The starting design is an antibody Fv modelled against an antitoxin from Chloroflexota. Its VH loops sit on the end of one target helix and the loop that follows, while VL and part of CDR-H3 lie against a helix near the target's C-terminus. All structures and binding effects here are model predictions, and experiments could show something different.

Target: MNDSKQIQEPRMSYTTSVLDLDKPVILERDGQPVAVLMSIQEYERYQTLVEQYQKLSALDARRAADRVVFGDLVGCALSSGEPIWSPTPEPRWRIPYRLFDGTLLAVVEVDARTQAVLLTEDERMTLLEQVERSVTAQDASV

Starting design: VH: EVQLQQSGAELVKPGASVKLSCTASGFDITSYFMHWVKQRPEQGLEWIGRINVEFDLTRYDPKFQGKATITADTSSNSAYLQVSSLTSEDTAVYYCARPLRPPTGMDYWGQGTSVTVSS VL: DIQMTQTTSSLSASLGDRVTISCRASQDVYSFLNWYQQKPDGTVKLLIYYTSRLASGVPSRFSGSGSGTDYSLTISNLEQEDVATYFCQQHRIIPYTFGGGTKLEIK

The two are predicted to dock like this:
Amino acid sequence: MNDSKQIQEPRMSYTTSVLDLDKPVILERDGQPVAVLMSIQEYERYQTLVEQYQKLSALDARRAADRVVFGDLVGCALSSGEPIWSPTPEPRWRIPYRLFDGTLLAVVEVDARTQAVLLTEDERMTLLEQVERSVTAQDASV
Amino acid sequence: EVQLQQSGAELVKPGASVKLSCTASGFDITSYFMHWVKQRPEQGLEWIGRINVEFDLTRYDPKFQGKATITADTSSNSAYLQVSSLTSEDTAVYYCARPLRPPTGMDYWGQGTSVTVSS
Amino acid sequence: DIQMTQTTSSLSASLGDRVTISCRASQDVYSFLNWYQQKPDGTVKLLIYYTSRLASGVPSRFSGSGSGTDYSLTISNLEQEDVATYFCQQHRIIPYTFGGGTKLEIK
């Protein structure tokens, strides 16, 4: 939908029901889109879809990170926490990994678009060292 | 009493395949990595690979990629090693092993399965 | 691949001796270094993990040390039951390679 609707400065009174918005209206200045006018019902539908997408994306991101951390590195020595949304500079999910006493050991980032787990070799090594020190101490207290 | 019970000795012909079993008792294999190790008579221990059974994730020494296949069956609480296209180089004792937890060392070992490849 | 070298393949000692077995890695293994004992009947047992930590049920006469590329296993007050082959293993990078082993015998 590349059609732009050029609107000069509004002169209408806002006290009427003339705002019957069947479709979003793109407001332009000098041929460039600057805003969108839409009904509150359409805005709420859009927000619902975004919210649903984010819930599914967060769940998938946590699963992907858990597969790397638990499945490939440290097993069940940690717990993962609720994903935290990080939209900038790139949209990412941040999954915290904690010891069972609550101590934060790592935050693993997942690319929200590709679901790629963003964990460098140095970060893998650091996590392994931290788990080895912490979990072995817990075993000794048996 | 954690135990890993391996299948019995195998006498097999070159070019065939063999599938070795490792049955766990005293623990659930879905909670641990399961490793496989090879030992030829005049050589030391060689790490073949491991499986995280819960996630169905395997990792192999590149030398065994395509040669060895590690699988598991949670219903029988067993891990398996298949070795294909057998040659005299595959004559060895094969061990399964379990770490206490990653990244620890392998603290429980099976008794080993002797595989002899002869014509 | 990280290569693990145990230059001494065979070692003889007397009961009560202190014995040290060396292991060298081709690159830093960041203390992810294990020691195993293989008895003559083929039974394998973890002795030491993460360079110096004793596995459950291992006598305190076994100890491990080292850092970087150079590691060692020490057995103090050698006993007849210590007749075995000892292997080091790095657990830093797949493949988790073993040293060639050091066979310990009692004179």

Numbering runs sequentially along each chain, without an antibody scheme. Binder residues are marked VH or VL, and unmarked ones belong to the target. At the outset, VH Phe33 rests on Gly71 and Asp72, VH Arg50 and VH Arg59 form salt bridges with Asp72, and the VL loops cover the stretch from Met125 to Thr136. Each variant is built on the best design so far, the parent sequence, and compared with it.

The first edit is VH phenylalanine 33 to methionine, replacing the CDR-H1 ring that lies on Gly71 and Asp72. Against the target, this variant shows a large predicted loss in affinity, and no reliable binding mode emerges. Glycine leaves the backbone exposed, and a flat ring probably covers that surface better than a flexible chain does.

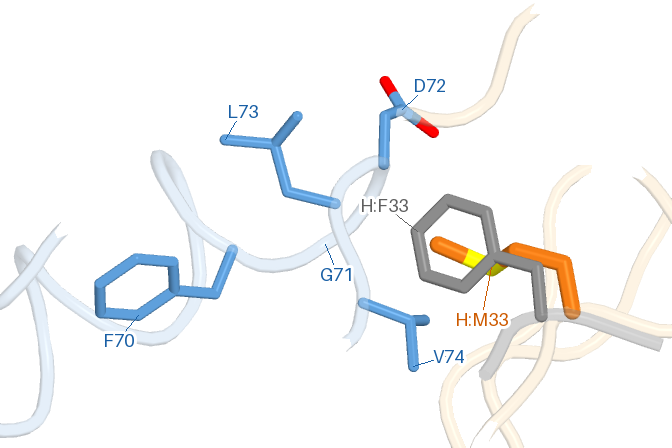
VH phenylalanine 33 to methionine beside Gly71 and Asp72, with the old side chain gray, the new one orange and target residues blue. Here and below, any dashes link polar atoms that lie close in one sampled model; only those that persist from model to model count as bonds in the text.

Next come VH asparagine 52 to serine, VH leucine 100 to glutamate and VL valine 29 to arginine. VH Asn52 hydrogen bonds to the backbone of Phe70 and Gly71, VH Leu100 grazes Asp139, and VL Val29 has no lasting contact. The complex is predicted to form far less readily, and its geometry is uncertain. Serine may be too short to reach that backbone, and glutamate may repel Asp139, but the effects cannot be separated.

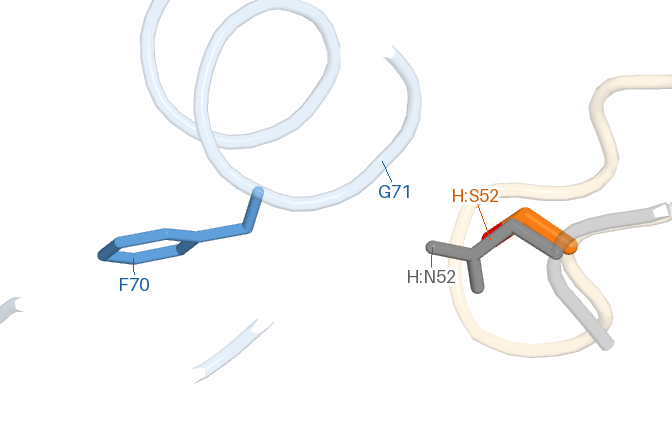
VH asparagine 52 to serine near Phe70 and Gly71, with the variant laid onto the parent's pose.

Another variant pairs VH phenylalanine 55 to valine with VL arginine 53 to valine. The ring lies across Asp66, Arg67, Phe70 and Gly71, while the arginine forms a salt bridge with Glu132 and hydrogen bonds to Thr136. The modelled hold on the target becomes much looser, with no dependable pose. Valine offers neither a broad face nor a charge, so both patches plausibly suffer.

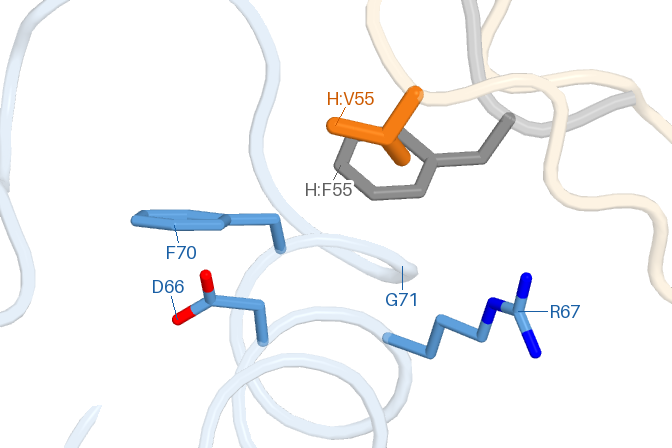
VH phenylalanine 55 to valine, shown with Asp66, Arg67, Phe70 and Gly71.

Now take VH asparagine 52 to aspartate, VH leucine 57 to methionine and VH threonine 104 to serine. The asparagine bonds to the backbone of Phe70 and Gly71, the leucine leans on Arg67 and Gly71, and the threonine brushes Glu132. This binder is expected to bind far less avidly, and it cannot be placed with confidence. One suspect is the aspartate, which cannot donate hydrogen bonds to backbone carbonyls as asparagine can.

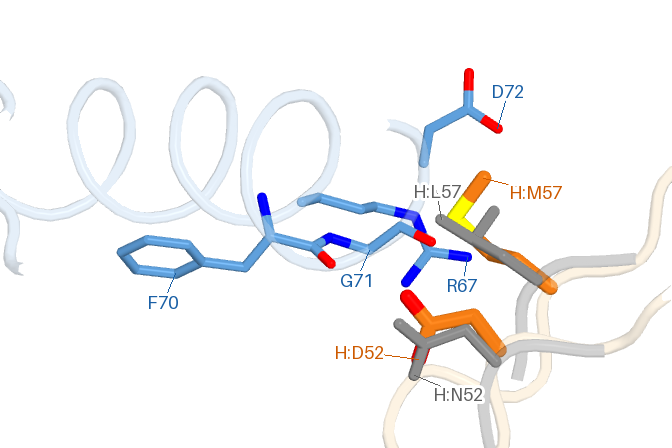
VH leucine 57 to methionine and VH asparagine 52 to aspartate near Arg67, Phe70 and Gly71, laid onto the parent's pose.

The next pair is VH phenylalanine 55 to tyrosine and VL tyrosine 30 to arginine. The former covers Asp66, Arg67, Phe70 and Gly71, and the latter touches Met125. The predicted outcome is improved engagement, so this becomes the parent sequence. VH Tyr55 keeps the old ring's contacts, VL Arg30 gains a salt bridge with Glu129, and CDR-H3 picks up packing on Val74 and Val131. Complementing the acidic helix is an attractive explanation, though neither edit is tested alone.

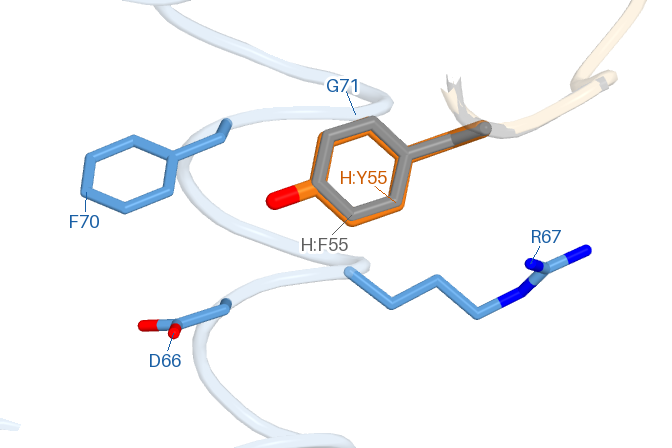
VH phenylalanine 55 to tyrosine against Asp66, Arg67, Phe70 and Gly71.

On that background come VH arginine 50 to lysine, VH proline 102 to phenylalanine and VH aspartate 107 to glutamate. The arginine grips Asp72 by side chain and backbone, the proline sits against Val131 and Val135, and the aspartate makes no regular contact. Think of this as a major predicted downgrade to binding, with no convincing pose. Lysine may not reproduce arginine's hydrogen bonding, and phenylalanine may crowd the space between the target's two segments.

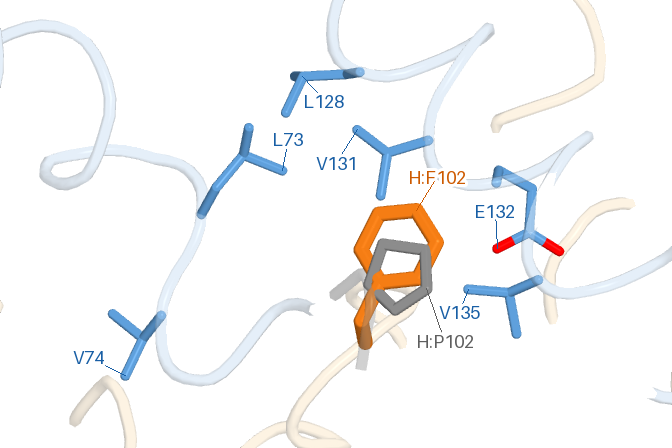
VH proline 102 to phenylalanine among Val74, Leu128, Val131 and Val135.

VH proline 102 to threonine then changes only the residue resting on Val131 and Val135. The computed result is a gain in affinity, and the edit is carried forward. Threonine keeps that packing and adds a hydrogen bond to Glu132. VH Thr104 also bonds to Glu132, while VL Arg53 stops packing against it. A small side chain with both a methyl and a hydroxyl seems to suit this boundary between greasy and acidic surface.

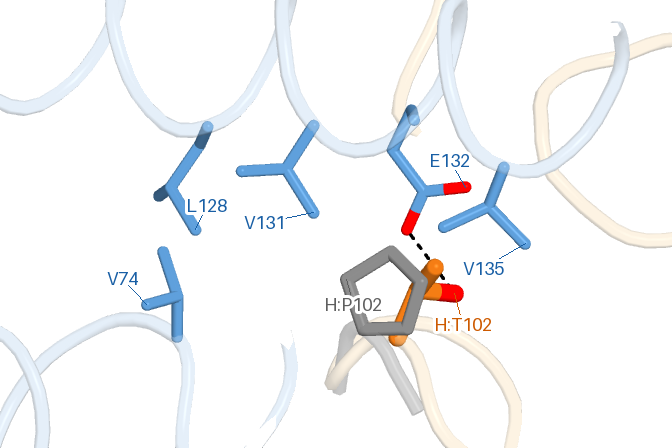
VH proline 102 to threonine beside Val131, Glu132 and Val135.

The following variant combines VH phenylalanine 33 to tryptophan, VH asparagine 52 to leucine and VL arginine 53 to glycine. The ring now touches Gly71, Asp72, Leu73 and Gly75, the asparagine bonds to the backbone of Phe70 and Gly71, and the arginine bonds to Glu132 and Thr136. The complex is expected to form much less readily, and no trustworthy structure results. Tryptophan may be too bulky, and the other two edits remove side-chain hydrogen bond donors.

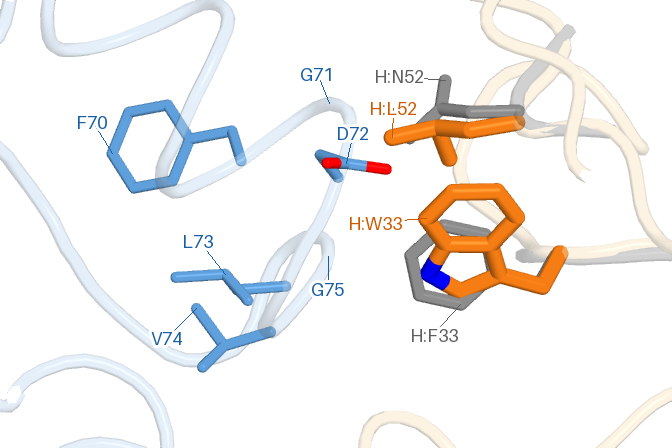
VH phenylalanine 33 to tryptophan and VH asparagine 52 to leucine along Phe70 to Gly75, laid onto the parent's pose.

Then come VH phenylalanine 33 to valine, VH leucine 57 to tyrosine and VL arginine 53 to serine. The original residues touch, respectively, the turn from Gly71 to Gly75, Arg67 and Gly71, and Glu132 and Thr136. The predicted hold is far looser, and the binding mode is unresolved. Losing the ring could be enough, given the methionine result, but the other edits may contribute.

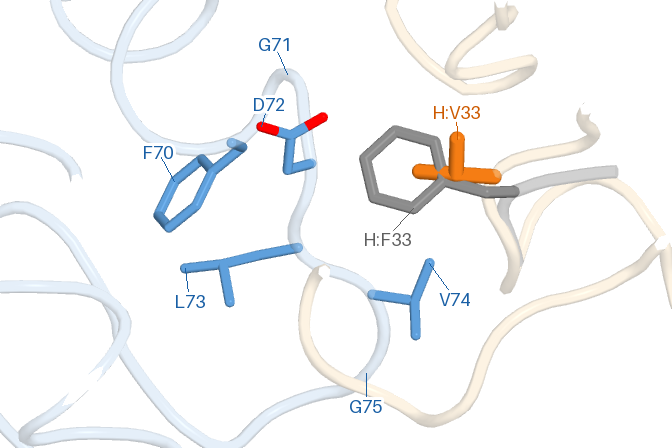
VH phenylalanine 33 to valine facing Gly71, Asp72, Leu73 and Gly75.

VL arginine 92 to methionine alters a CDR-L3 residue that lies against Met125. The binder is predicted to bind about as before, and the parent sequence stays. Methionine makes the same contact, which suggests that the arginine contributes through its hydrocarbon stem more than its charge.

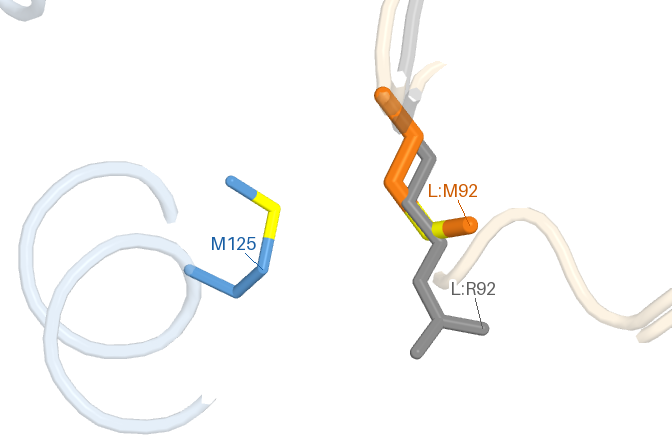
VL arginine 92 to methionine next to Met125.

VH tyrosine 55 to phenylalanine and VL arginine 30 to tyrosine restore two starting residues. In the parent sequence, the tyrosine covers Asp66, Arg67, Phe70 and Gly71, and the arginine bridges to both Asp122 and Glu129. The computed outcome is a loss of engagement. VH Phe55 keeps the same contacts, but VL Tyr30 makes no stable one. That points to the salt bridges as the likelier source of the pair's benefit, without proving it.

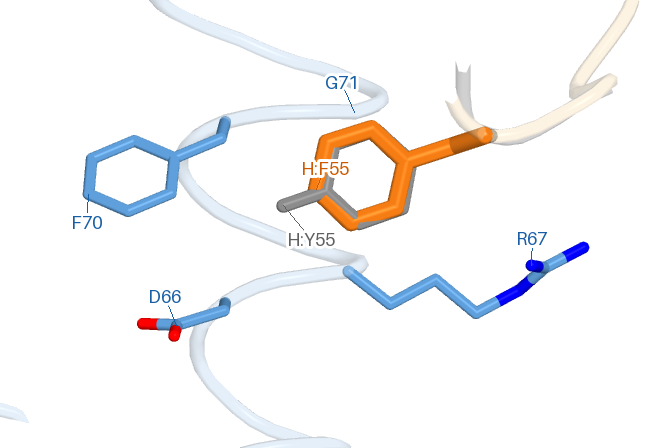
VH tyrosine 55 to phenylalanine with Asp66, Arg67, Phe70 and Gly71.

Next are VH serine 31 to isoleucine, VH asparagine 52 to arginine and VL histidine 91 to tyrosine. The serine only just reaches Cys76, the asparagine bonds to the backbone of Phe70 and Gly71, and the histidine has no consistent partner. Think of the set as a predicted upgrade to binding, and all three edits are kept. VH Ile31 packs against Cys76, VH Arg52 retains the bond to Phe70, and VL Tyr91 bonds to Glu132, which VH Thr104 releases. VH Arg101 also gains a backbone bond with Gly75. The credit cannot be divided, but VH position 52 evidently accepts another hydrogen bond donor.

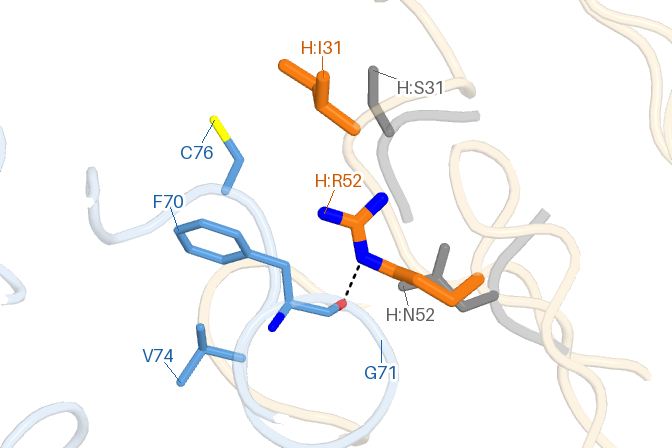
VH asparagine 52 to arginine and VH serine 31 to isoleucine near Phe70, Gly71 and Cys76.

Another variant carries VH leucine 57 to valine, VH proline 99 to alanine and VH proline 103 to valine. The leucine contacts Arg67 and Gly71, VH Pro99 has no steady partner, and VH Pro103 touches Leu73 and Leu128. Predicted affinity rises, making this the parent sequence. VH Val57 keeps the leucine's partners and VH Ala99 still makes no contact. VH Val103 packs against Asp72 and Leu73 and forms a backbone hydrogen bond with Leu73. Proline has no backbone NH, so freeing that group may help, although the edit is not isolated.

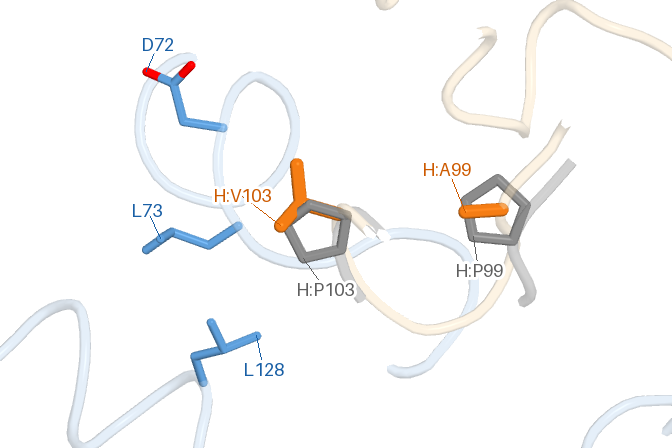
VH proline 103 to valine and VH proline 99 to alanine, shown with Asp72, Leu73 and Leu128.

VH arginine 101 to glycine comes with VL phenylalanine 32 to methionine. The arginine spans both target segments, bonding to Gly75, Val131 and Ser134 and packing against Ala77 and Thr136. The ring covers Met125, Leu128 and Glu129. The modelled complex forms far less readily and has no reliable pose. Glycine removes the bridging side chain and may loosen the loop, while methionine gives up a flat packing face.

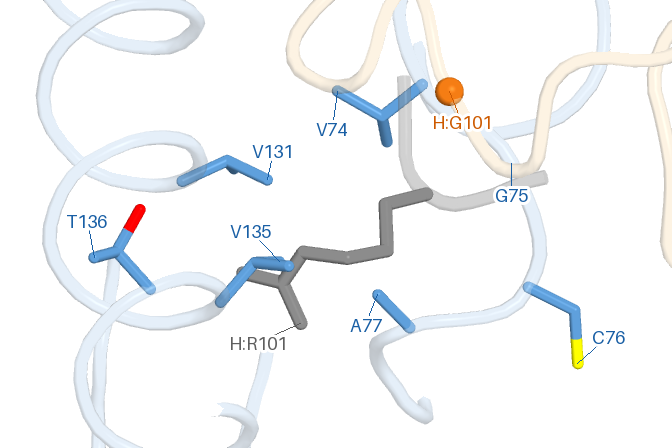
VH arginine 101 to glycine among Gly75, Ala77, Val131 and Thr136.

Within VL, consider arginine 30 to glutamine, phenylalanine 32 to tryptophan and tyrosine 50 to phenylalanine. The arginine pairs with Asp122 and Glu129, the phenylalanine covers Met125, Leu128 and Glu129, and the tyrosine bonds to Glu129 while touching Glu132 and Arg133. The predicted hold is much looser, with the placement left uncertain. Removing both a charge and a hydroxyl probably leaves Glu129 poorly partnered, and the larger ring may not fit.

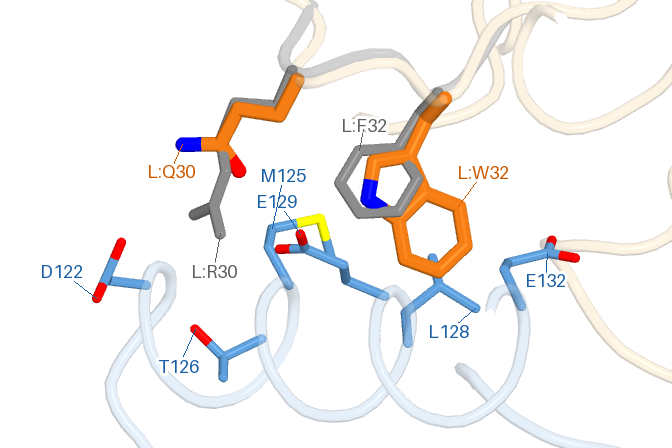
VL phenylalanine 32 to tryptophan and VL arginine 30 to glutamine near Asp122, Met125, Leu128 and Glu129, laid onto the parent's pose.

VH phenylalanine 33 to alanine trims a ring that now touches every residue from Gly71 to Gly75. The binder is expected to bind far less avidly. Alanine makes no lasting contact, VH Leu100 loses its grip on Cys76, and VH Arg101 loses its bond to Val131. The ring therefore seems to support the placement of CDR-H3 as well as covering the target.

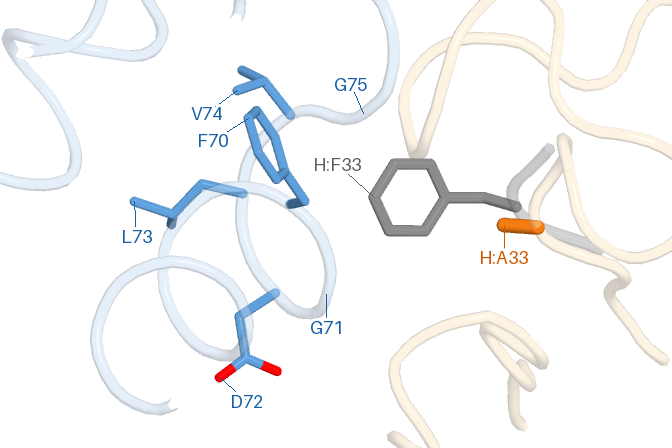
VH phenylalanine 33 to alanine opposite Gly71, Asp72, Leu73, Val74 and Gly75.

The best design overall carries VH Ile31, Arg52, Tyr55, Val57, Ala99, Thr102 and Val103, along with VL Arg30 and Tyr91. It is predicted to bind far better than the start, with a confidently modelled interface.

Final design: VH: EVQLQQSGAELVKPGASVKLSCTASGFDITIYFMHWVKQRPEQGLEWIGRIRVEYDVTRYDPKFQGKATITADTSSNSAYLQVSSLTSEDTAVYYCARALRTVTGMDYWGQGTSVTVSS VL: DIQMTQTTSSLSASLGDRVTISCRASQDVRSFLNWYQQKPDGTVKLLIYYTSRLASGVPSRFSGSGSGTDYSLTISNLEQEDVATYFCQQYRIIPYTFGGGTKLEIK

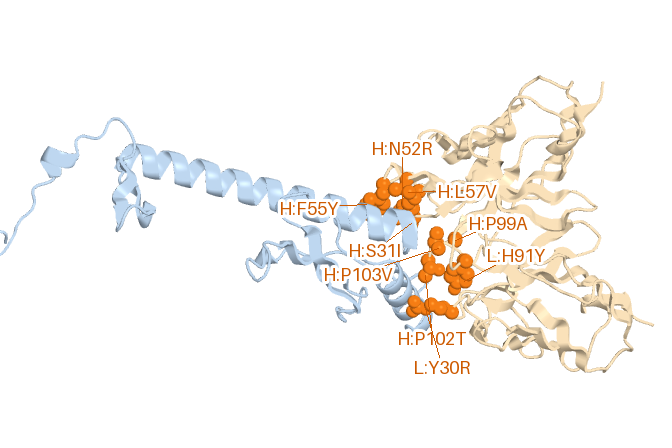
The whole final complex, with the target pale blue, the binder pale orange and side chains that differ from the start as orange spheres.

The predictions favor a binder that grips two patches. On the stretch from Asp66 to Ala77, they favor phenylalanine at VH 33, an aromatic ring at VH 55, a long hydrogen bond donor at VH 52, and arginines at VH 50 and 59 for Asp72. Between the patches, they favor VH Arg101 as a bridge, a small hydroxyl-bearing residue at VH 102, and a backbone at VH 103 free to bond with Leu73. On the acidic helix, they favor VL Arg30 for Asp122 and Glu129, VL Phe32 over Met125 and Leu128, VL Tyr50 and Tyr91 for the glutamates, and VL Arg53 for the Glu132 backbone. VL 92 tolerates methionine.

The clearest thing to avoid is replacing VH Phe33. Less certainly, because those edits come in groups, the predictions disfavor serine, aspartate or leucine at VH 52, a bulky ring at VH 102, shrinking VH 55 or VH 101, and stripping charges or hydrogen bond donors from the face that meets the acidic helix.